Biochemist: This site on FliS, a flagellar secretion chaperone from Bacillaceae, mixes greasy helical surfaces with polar side chains and exposed loop backbone. How does a minibinder cover the hydrophobic parts without stranding polar groups away from water?

The target sequence is: MDFLTEEWIYQKNSQQLTALLYEGLMECLEEAIAAMKQKDHWKANKQLQKGNDILRRLGAGLRYDAGIIAHQLDALYNYMAERLIEANMKKDVTVAQEVLQLTTTIATAWNEALQNRALSAQASPKQKAAAYEQFITYGE

The starting binder is: GLRLTFYRDKNGIYHLRITDADGKPVLLLSYDPKTGEERIRTAAELDDDDYYEDEDGEPMTQEEFEEKMLAAYA

Predicted complex (target, then binder):
């Protein structure tokens, strides 16, 4: 196994974990919102706290030597965590829905980035030109 | 859905702007690499001049954004 293959496997594992954290965050936010609409405060509190734990893990995984985007993501995760605390305190479904929308937008961008890197790593120049001529606006 | 736009303004400050489907501001996250300061402004905290003047910066392409986002968790 060459070093290039090992580096690919390492990057894939770390970045796949990040994708799973985004998916877990979306799931717990959906469950929290449903619970709040049903006045199930025990479940809502549990799911919103789980969401904050996932945001903490997302922030802890950031590599700041990768540049400015890590700082921006950190700021965004901290904002989302504060909004979830507010949603939990006030039982405010709208605030939780806003965080879910932000999460979905970021997760979509992340999964598209993973897919595009995978296609670029294995595609011929001709396939790359055909596959990547479309631009995708995240969250639309 | 929300739209994300990354750009660097004329003062060298990097922004992540989030807008709704109607183009209305939702959130602006700013990072000044000279000071290390991070700032979060909501729609209520932004005035129109601050928001639209930042549009004259150097927007990041989708491909560049994706590359840098993945690098944050490499």
């Amino acid at each position: 196994m060459d070093f290039l293959t090992e580096e690919w496997i390492y990057q894939k594992n770390s970045q796949q974990l990040t994708a799973l954290l985004y998916e877990g965050l979306m799931e717990c936010l959906e469950e929290a919102i449903a619970a709040m609409k049903q006045k199930d405060h025990w479940k809502a509190n549990k799911q919103l706290q789980k969401g904050n734990d996932i945001l903490r893990r997302l922030g802890a995984g950031l590599r700041y030597d990768a540049g400015i985007i890590a700082h921006q993501l950190d700021a965004l995760y901290n904002y989302m965590a504060e909004r979830l605390i507010e949603a939990n305190m006030k039982k405010d479904v709208t605030v939780a829905q806003e965080v879910l929308q932000l999460t979905t937008t970021i997760a979509t961008a992340w999964n598209e980035a993973l897919q595009n890197r995978a296609l670029s790593a294995q595609a011929s120049p001709k396939q790359k030109a055909a596959a990547y001529e479309q631009f995708i606006t995240y969250g639309e | 859905g929300l739209r994300l736009t990354f750009y660097r303004d004329k003062n060298g400050i990097y922004h992540l702007r989030i807008t709704d489907a109607d183009g209305k501001p939702v959130l602006l996250l700013s990072y000044d690499p000279k000071t290390g300061e991070e700032r979060i402004r909501t729609a209520a905290e932004l005035d129109d001049d601050d928001y639209y003047e930042d549009e004259d910066g150097e927007p990041m392409t989708q491909e560049e954004f994706e590359e840098k986002m993945l690098a944050a968790y490499a």

Structural biologist: It lays a sheet and a helix against them. All structures and outcomes here are computed by prediction, with nothing measured. Each step mutates the binder and is compared with the baseline, the best design so far.

Biochemist: What do L2->F, Y14->N and I40->L do?

Structural biologist: The design ranks about level, so the baseline stays. F2 covers the target's Q101, L102 and T105 as leucine does. N14 keeps tyrosine's contact with target I68 and its backbone hydrogen bond to Q72, while L40 retains target Y79 but leaves A75.

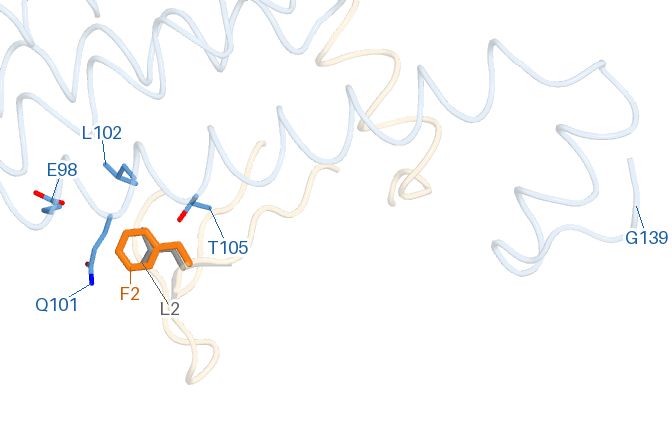
L2->F beside target Q101, L102 and T105, with the old side chain gray, the new one orange and target residues blue. Here and below, any dashes link polar atoms that lie close in one sampled model; only those that persist from model to model count as bonds in the text.

Biochemist: And L27->K, L29->V and E38->D, in the sheet?

Structural biologist: Together they are expected to hurt. K27 still meets target Y79, but V29 gives up A75 and L76, and the shorter D38 loses glutamate's hydrogen bond to target H71. The pose also shifts, making blame hard to assign.

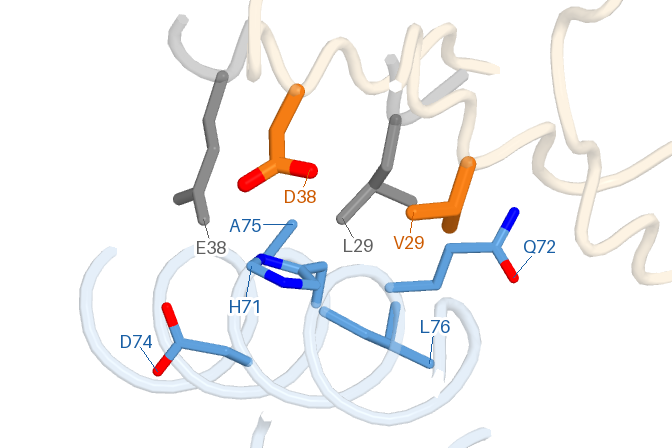
L29->V and E38->D with target H71, Q72, D74, A75 and L76.

Biochemist: What about F6->Y, Y73->H and A74->R?

Structural biologist: That is a far poorer predicted binder. Y6 keeps phenylalanine's contacts. At the binder's tail, H73 loses tyrosine's hydrogen bonds to target S14 and the L58 backbone, and R74 brings positive charge beside target R63. Either could contribute.

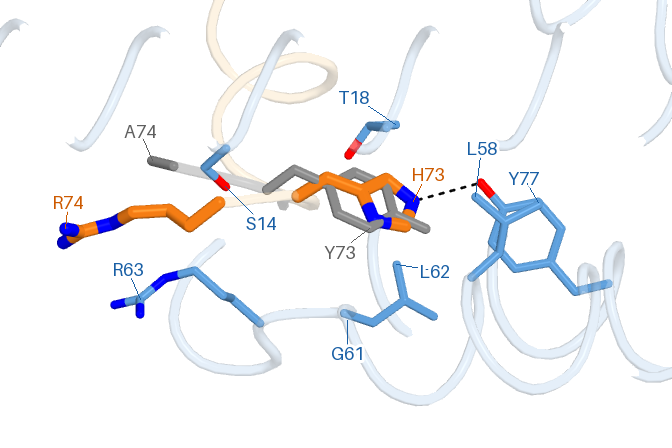
Y73->H and A74->R among target S14, T18, L58, R63 and Y77.

Biochemist: How do L2->Y, E38->L and A71->K fare?

Structural biologist: They rank much worse. Originally, L2 lies against target L102, E38 hydrogen-bonds to H71, and A71 grazes R63. The mutant cannot be placed reliably, so its contacts offer no explanation.

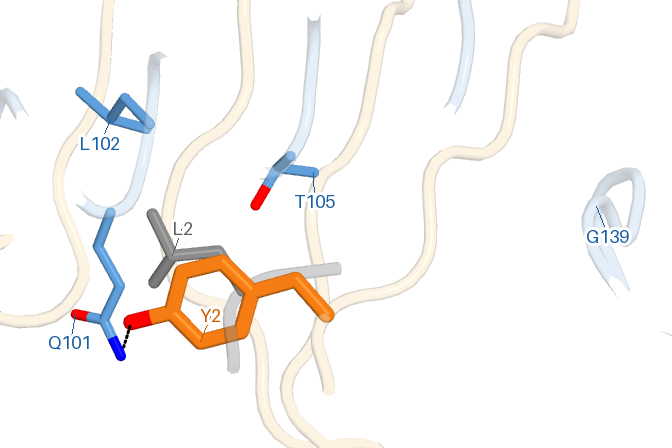
L2->Y near target Q101, L102 and T105.

Biochemist: Suppose L29->V comes alone.

Structural biologist: It is predicted to boost binding and becomes the baseline. Valine trades target A75 and L76 for packing against Q72, keeping the backbone hydrogen bond there. Binder L27 now reaches target L102, and Y31 hydrogen-bonds to H71. A compact, beta-branched residue suits a strand and may let the sheet settle closer.

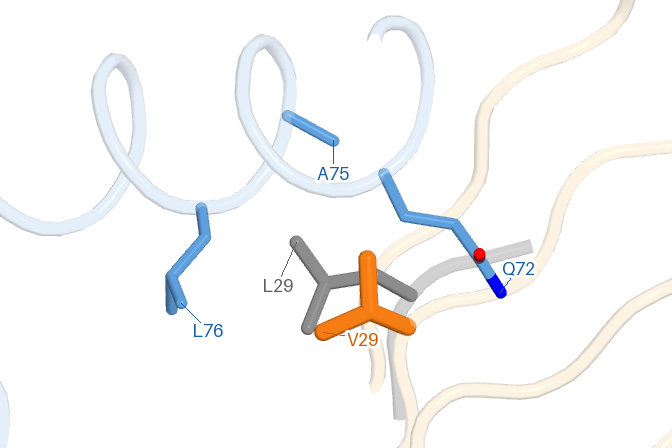
L29->V with target Q72, A75 and L76.

Biochemist: From there, V29->T, K68->F and Y73->L?

Structural biologist: The combination scores below the baseline. T29 loses the backbone bond to target Q72, while F68 adds contact with G67. Leucine at binder position 73 touches the target's L73 and W110 but abandons tyrosine's bonds to L58 and Y77. Their separate costs are unknown.

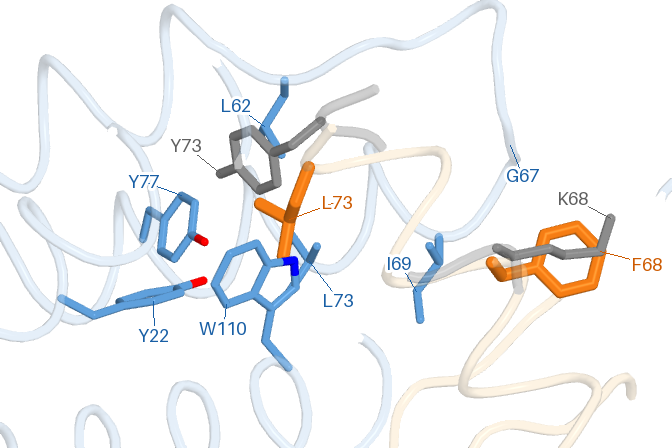
Y73->L and K68->F near target G67, I69, Y77 and W110, with the old binder laid onto the new pose.

Biochemist: What happens with F65->D, in the binder's helix?

Structural biologist: It is predicted to diminish binding. Phenylalanine rests on target I69 and I136, whereas aspartate finds no lasting partner. A small, charged side chain is probably a poor cover for those isoleucines.

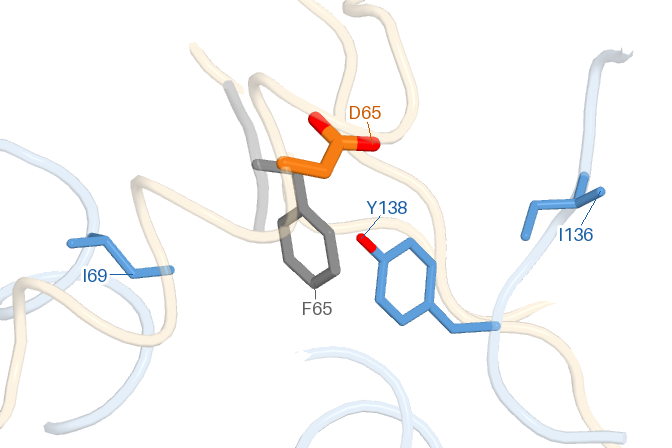
F65->D near target I69, I136 and Y138.

Biochemist: And Y73->V by itself?

Structural biologist: It scores about even and is not kept. Tyrosine reaches target L58, G61, L62 and Y77 and makes hydrogen bonds; valine simply sits against S14, Q15 and W110. Apparently a small hydrophobic contact can stand in for that network, perhaps because burying polar groups has its own cost.

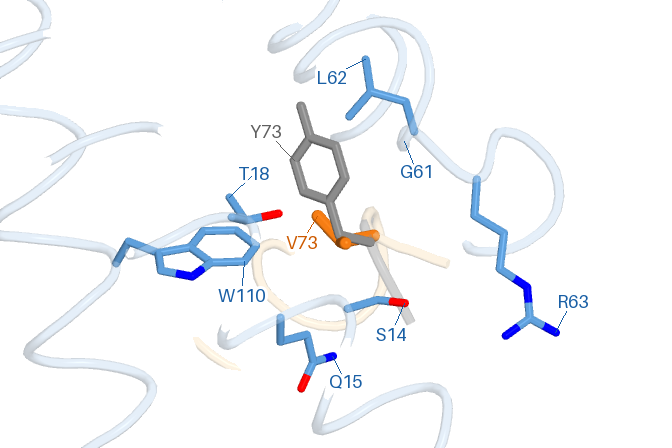
Y73->V with target S14, Q15, T18, L62 and W110.

Biochemist: What does R3->M change?

Structural biologist: The ranking is essentially unchanged, and R3 stays. Arginine touches target T137 and methionine makes no consistent contact, suggesting that this interaction matters little.

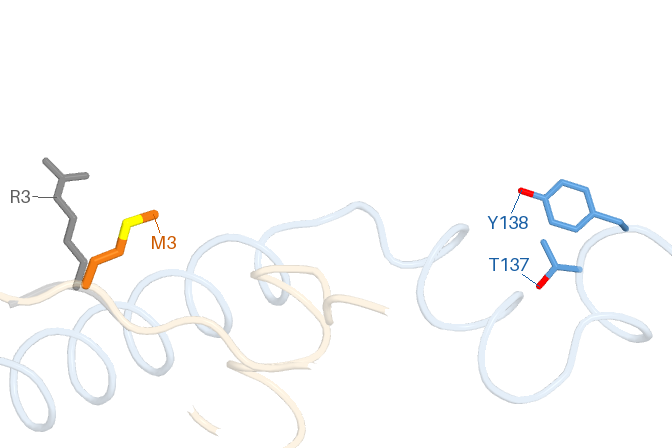
R3->M near target T137 and Y138.

Biochemist: How about L2->F, I18->V and E63->D?

Structural biologist: This design ranks worse. F2 preserves leucine's contacts, and neither acid at binder position 63 engages the target steadily. V18, a carbon shorter than isoleucine, loses target L76 and only brushes L102. That lost packing is my suspect, though it isn't isolated.

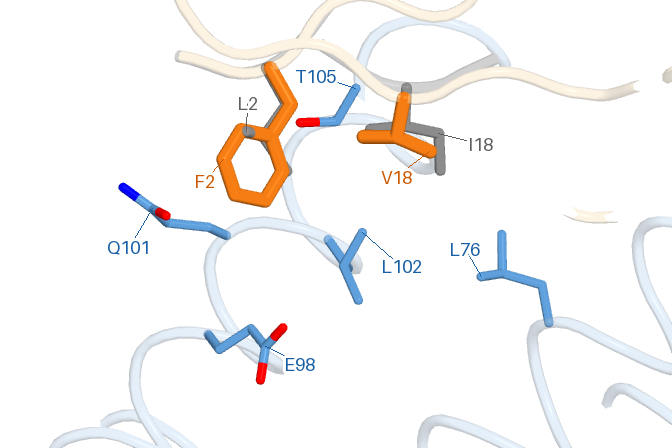
L2->F and I18->V with target L76, Q101, L102 and T105.

Biochemist: What is the prediction for M69->Y?

Structural biologist: It is expected to hurt badly. Methionine packs against target A109 and W110; with tyrosine, no trustworthy pose emerges. A hydroxyl might be unwelcome in that greasy spot, but there are no new contacts to confirm it.

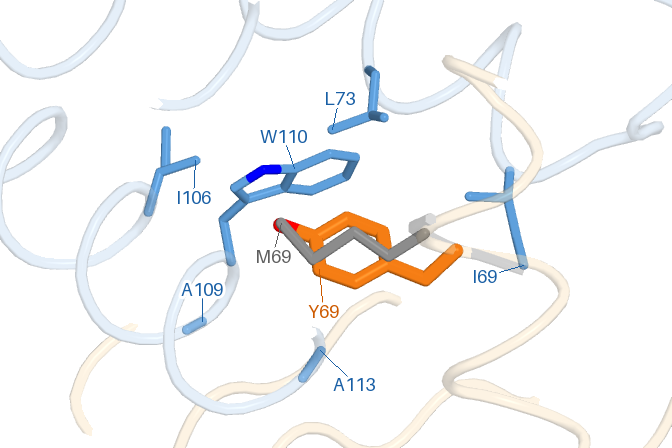
M69->Y near target L73, I106, A109 and W110.

Biochemist: And Y73->N?

Structural biologist: It scores far below the baseline. Asparagine keeps the backbone bond to target S14 and touches T18 and W110, but loses L58, L62 and Y77. Valine loses those harmlessly, so the likelier problem is a polar amide offering neither tyrosine's reach nor valine's hydrophobic surface.

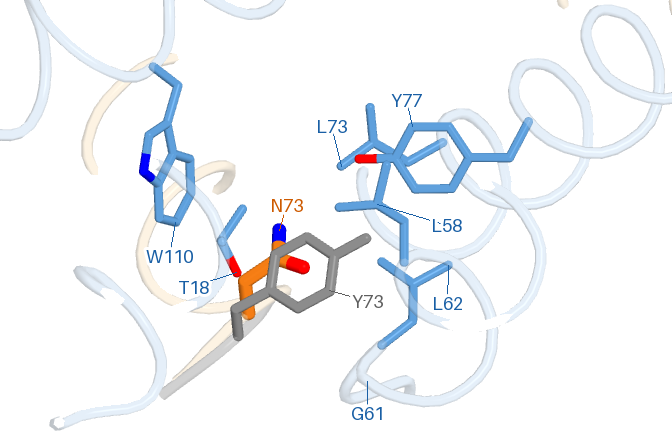
Y73->N among target T18, L58, L62, Y77 and W110.

Biochemist: What about M60->F, M69->F and Y73->V together?

Structural biologist: They give a better predicted binder, and all are carried forward. F69 keeps methionine's contacts with target A109 and W110 and adds target I69 and L73. V73 again settles on S14, Q15 and W110, while F60 has no stable contact. The hydroxyl-free ring at binder position 69 plausibly fills its hydrophobic site better, though it is never tested alone.

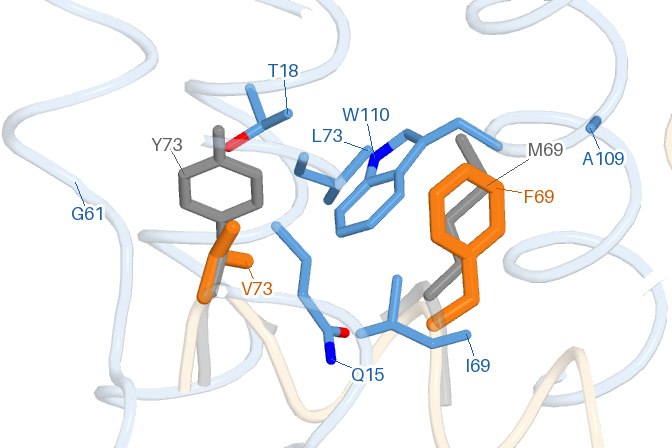
Y73->V and M69->F with target Q15, I69, L73, A109 and W110.

Biochemist: On that baseline, V29->P, K68->Q and V73->Y?

Structural biologist: They are predicted to diminish binding sharply. P29 adds target L76, Q68 hydrogen-bonds to the backbone of target I68 and I69, and Y73 recovers its old network, while binder Y31 loses its bond to H71. Those gains don't explain the drop. Proline may distort the strand, or tyrosine may crowd binder F69.

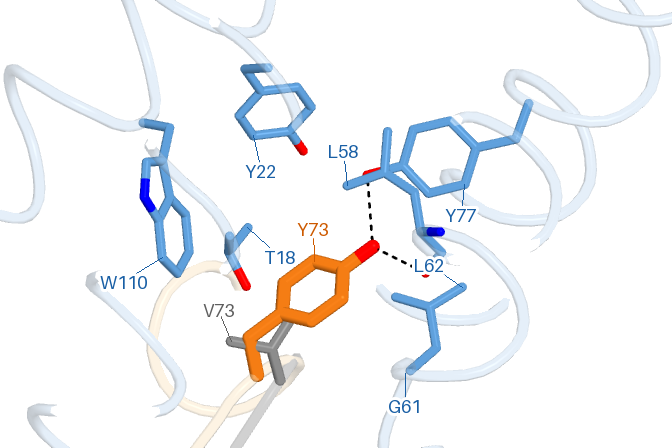
V73->Y among target T18, Y22, L58, Y77 and W110.

Biochemist: What comes of F6->L, I40->L and K68->A?

Structural biologist: The set is expected to help and becomes the baseline. L6 and A68 both withdraw from target I69, and L40 exchanges A75 for L76 while keeping Y79. Binder I18 also gains target L76, and F69 gains I106. Trimming side chains may allow closer hydrophobic packing, but no mutation can be credited individually.

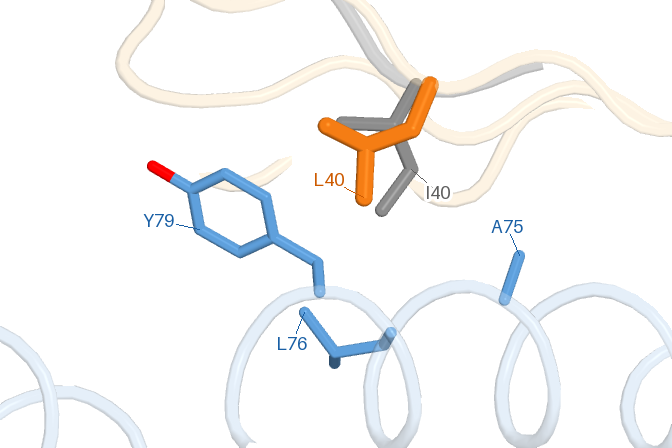
I40->L with target A75, L76 and Y79.

Biochemist: And L27->T, Y31->E and L70->N?

Structural biologist: That design ranks far worse. In the baseline, L27 covers target Y79 and L102, Y31 meets H71 and Q72, and L70 nestles among Q15, W110, A113, L114 and R117. The mutant's placement is too uncertain to read, though making these contacts more polar could remove important packing.

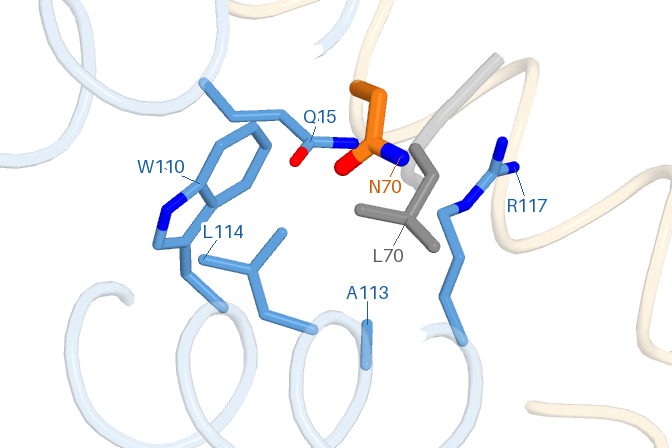
L70->N near target Q15, W110, A113, L114 and R117.

Biochemist: How do H15->S, Y31->E and A68->L compare?

Structural biologist: They score about the same, so the baseline stands. Binder positions 15 and 68 only skim the target before and after, while E31 gives up tyrosine's contacts with target H71 and Q72. Y31 therefore seems dispensable, which points toward L27->T or L70->N in the previous step.

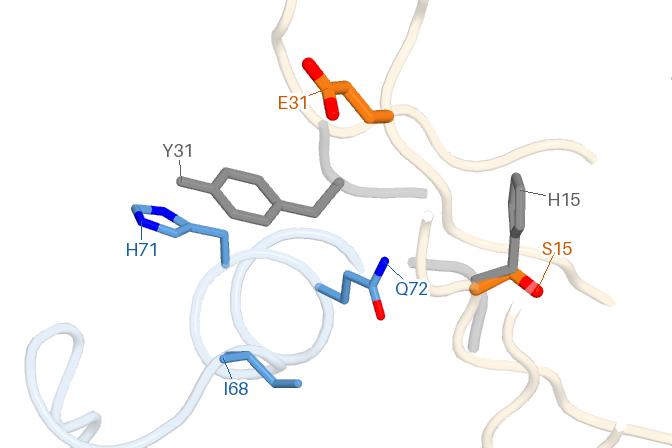
Y31->E and H15->S near target I68, H71 and Q72.

Biochemist: What does V29->G do?

Structural biologist: It makes a much poorer predicted binder. Glycine forms a backbone hydrogen bond to target Q72 but loses valine's packing there. Binder F69 also loses target I106, and V73 loses T18. Removing the side chain probably leaves a gap and loosens the strand.

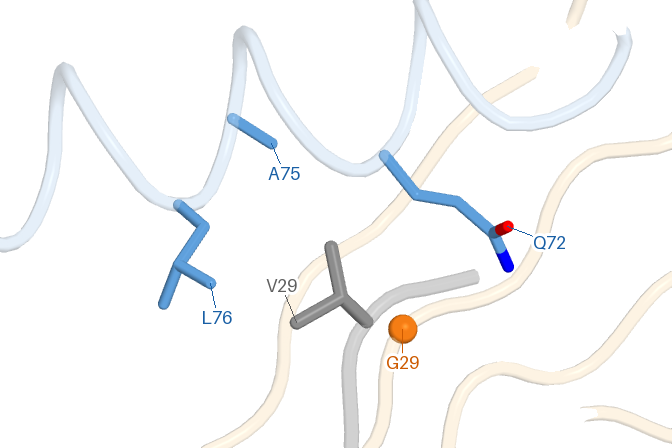
V29->G with target Q72, A75 and L76.

Biochemist: Which design is best overall?

Structural biologist: The one carrying F6->L, L29->V, I40->L, M60->F, K68->A, M69->F and Y73->V. It ranks far better than the start, with a confidently predicted interface.

Its sequence is: GLRLTLYRDKNGIYHLRITDADGKPVLLVSYDPKTGEERLRTAAELDDDDYYEDEDGEPFTQEEFEEAFLAAVA

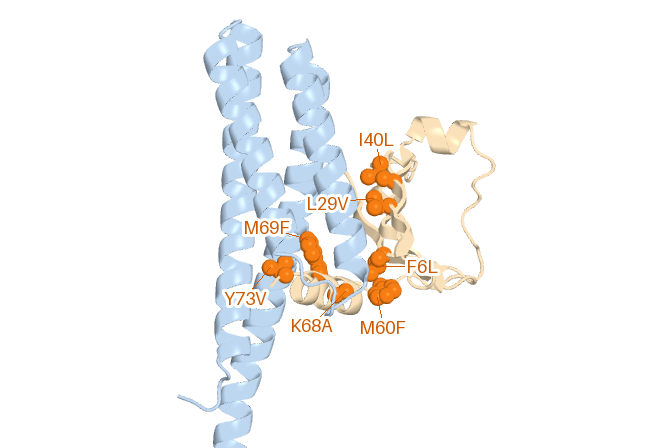
The whole final complex, with the target pale blue, the binder pale orange and side chains differing from the start as orange spheres.

Biochemist: So what does this target want from a binder?

Structural biologist: The predictions favor well-fitted hydrophobic side chains over extra hydrogen bonds. On the binder's sheet, that means valine at 29 against target Q72, with I18, L27 and L40 covering target L76, Y79 and L102. On its helix, F65 covers target I69, while F69 and L70 pack around target W110. At binder position 73, valine or tyrosine serves alongside M69, and valine accompanies F69 in the best design. Binder positions 3 and 31 look tolerant.

The clearest things to avoid, each tested alone, are glycine at 29, aspartate at 65, tyrosine at 69 and asparagine at 73. Combined mutations give weaker warnings against proline at 29, shortening I18, polar residues at 27 or 70, and positive charge beside target R63.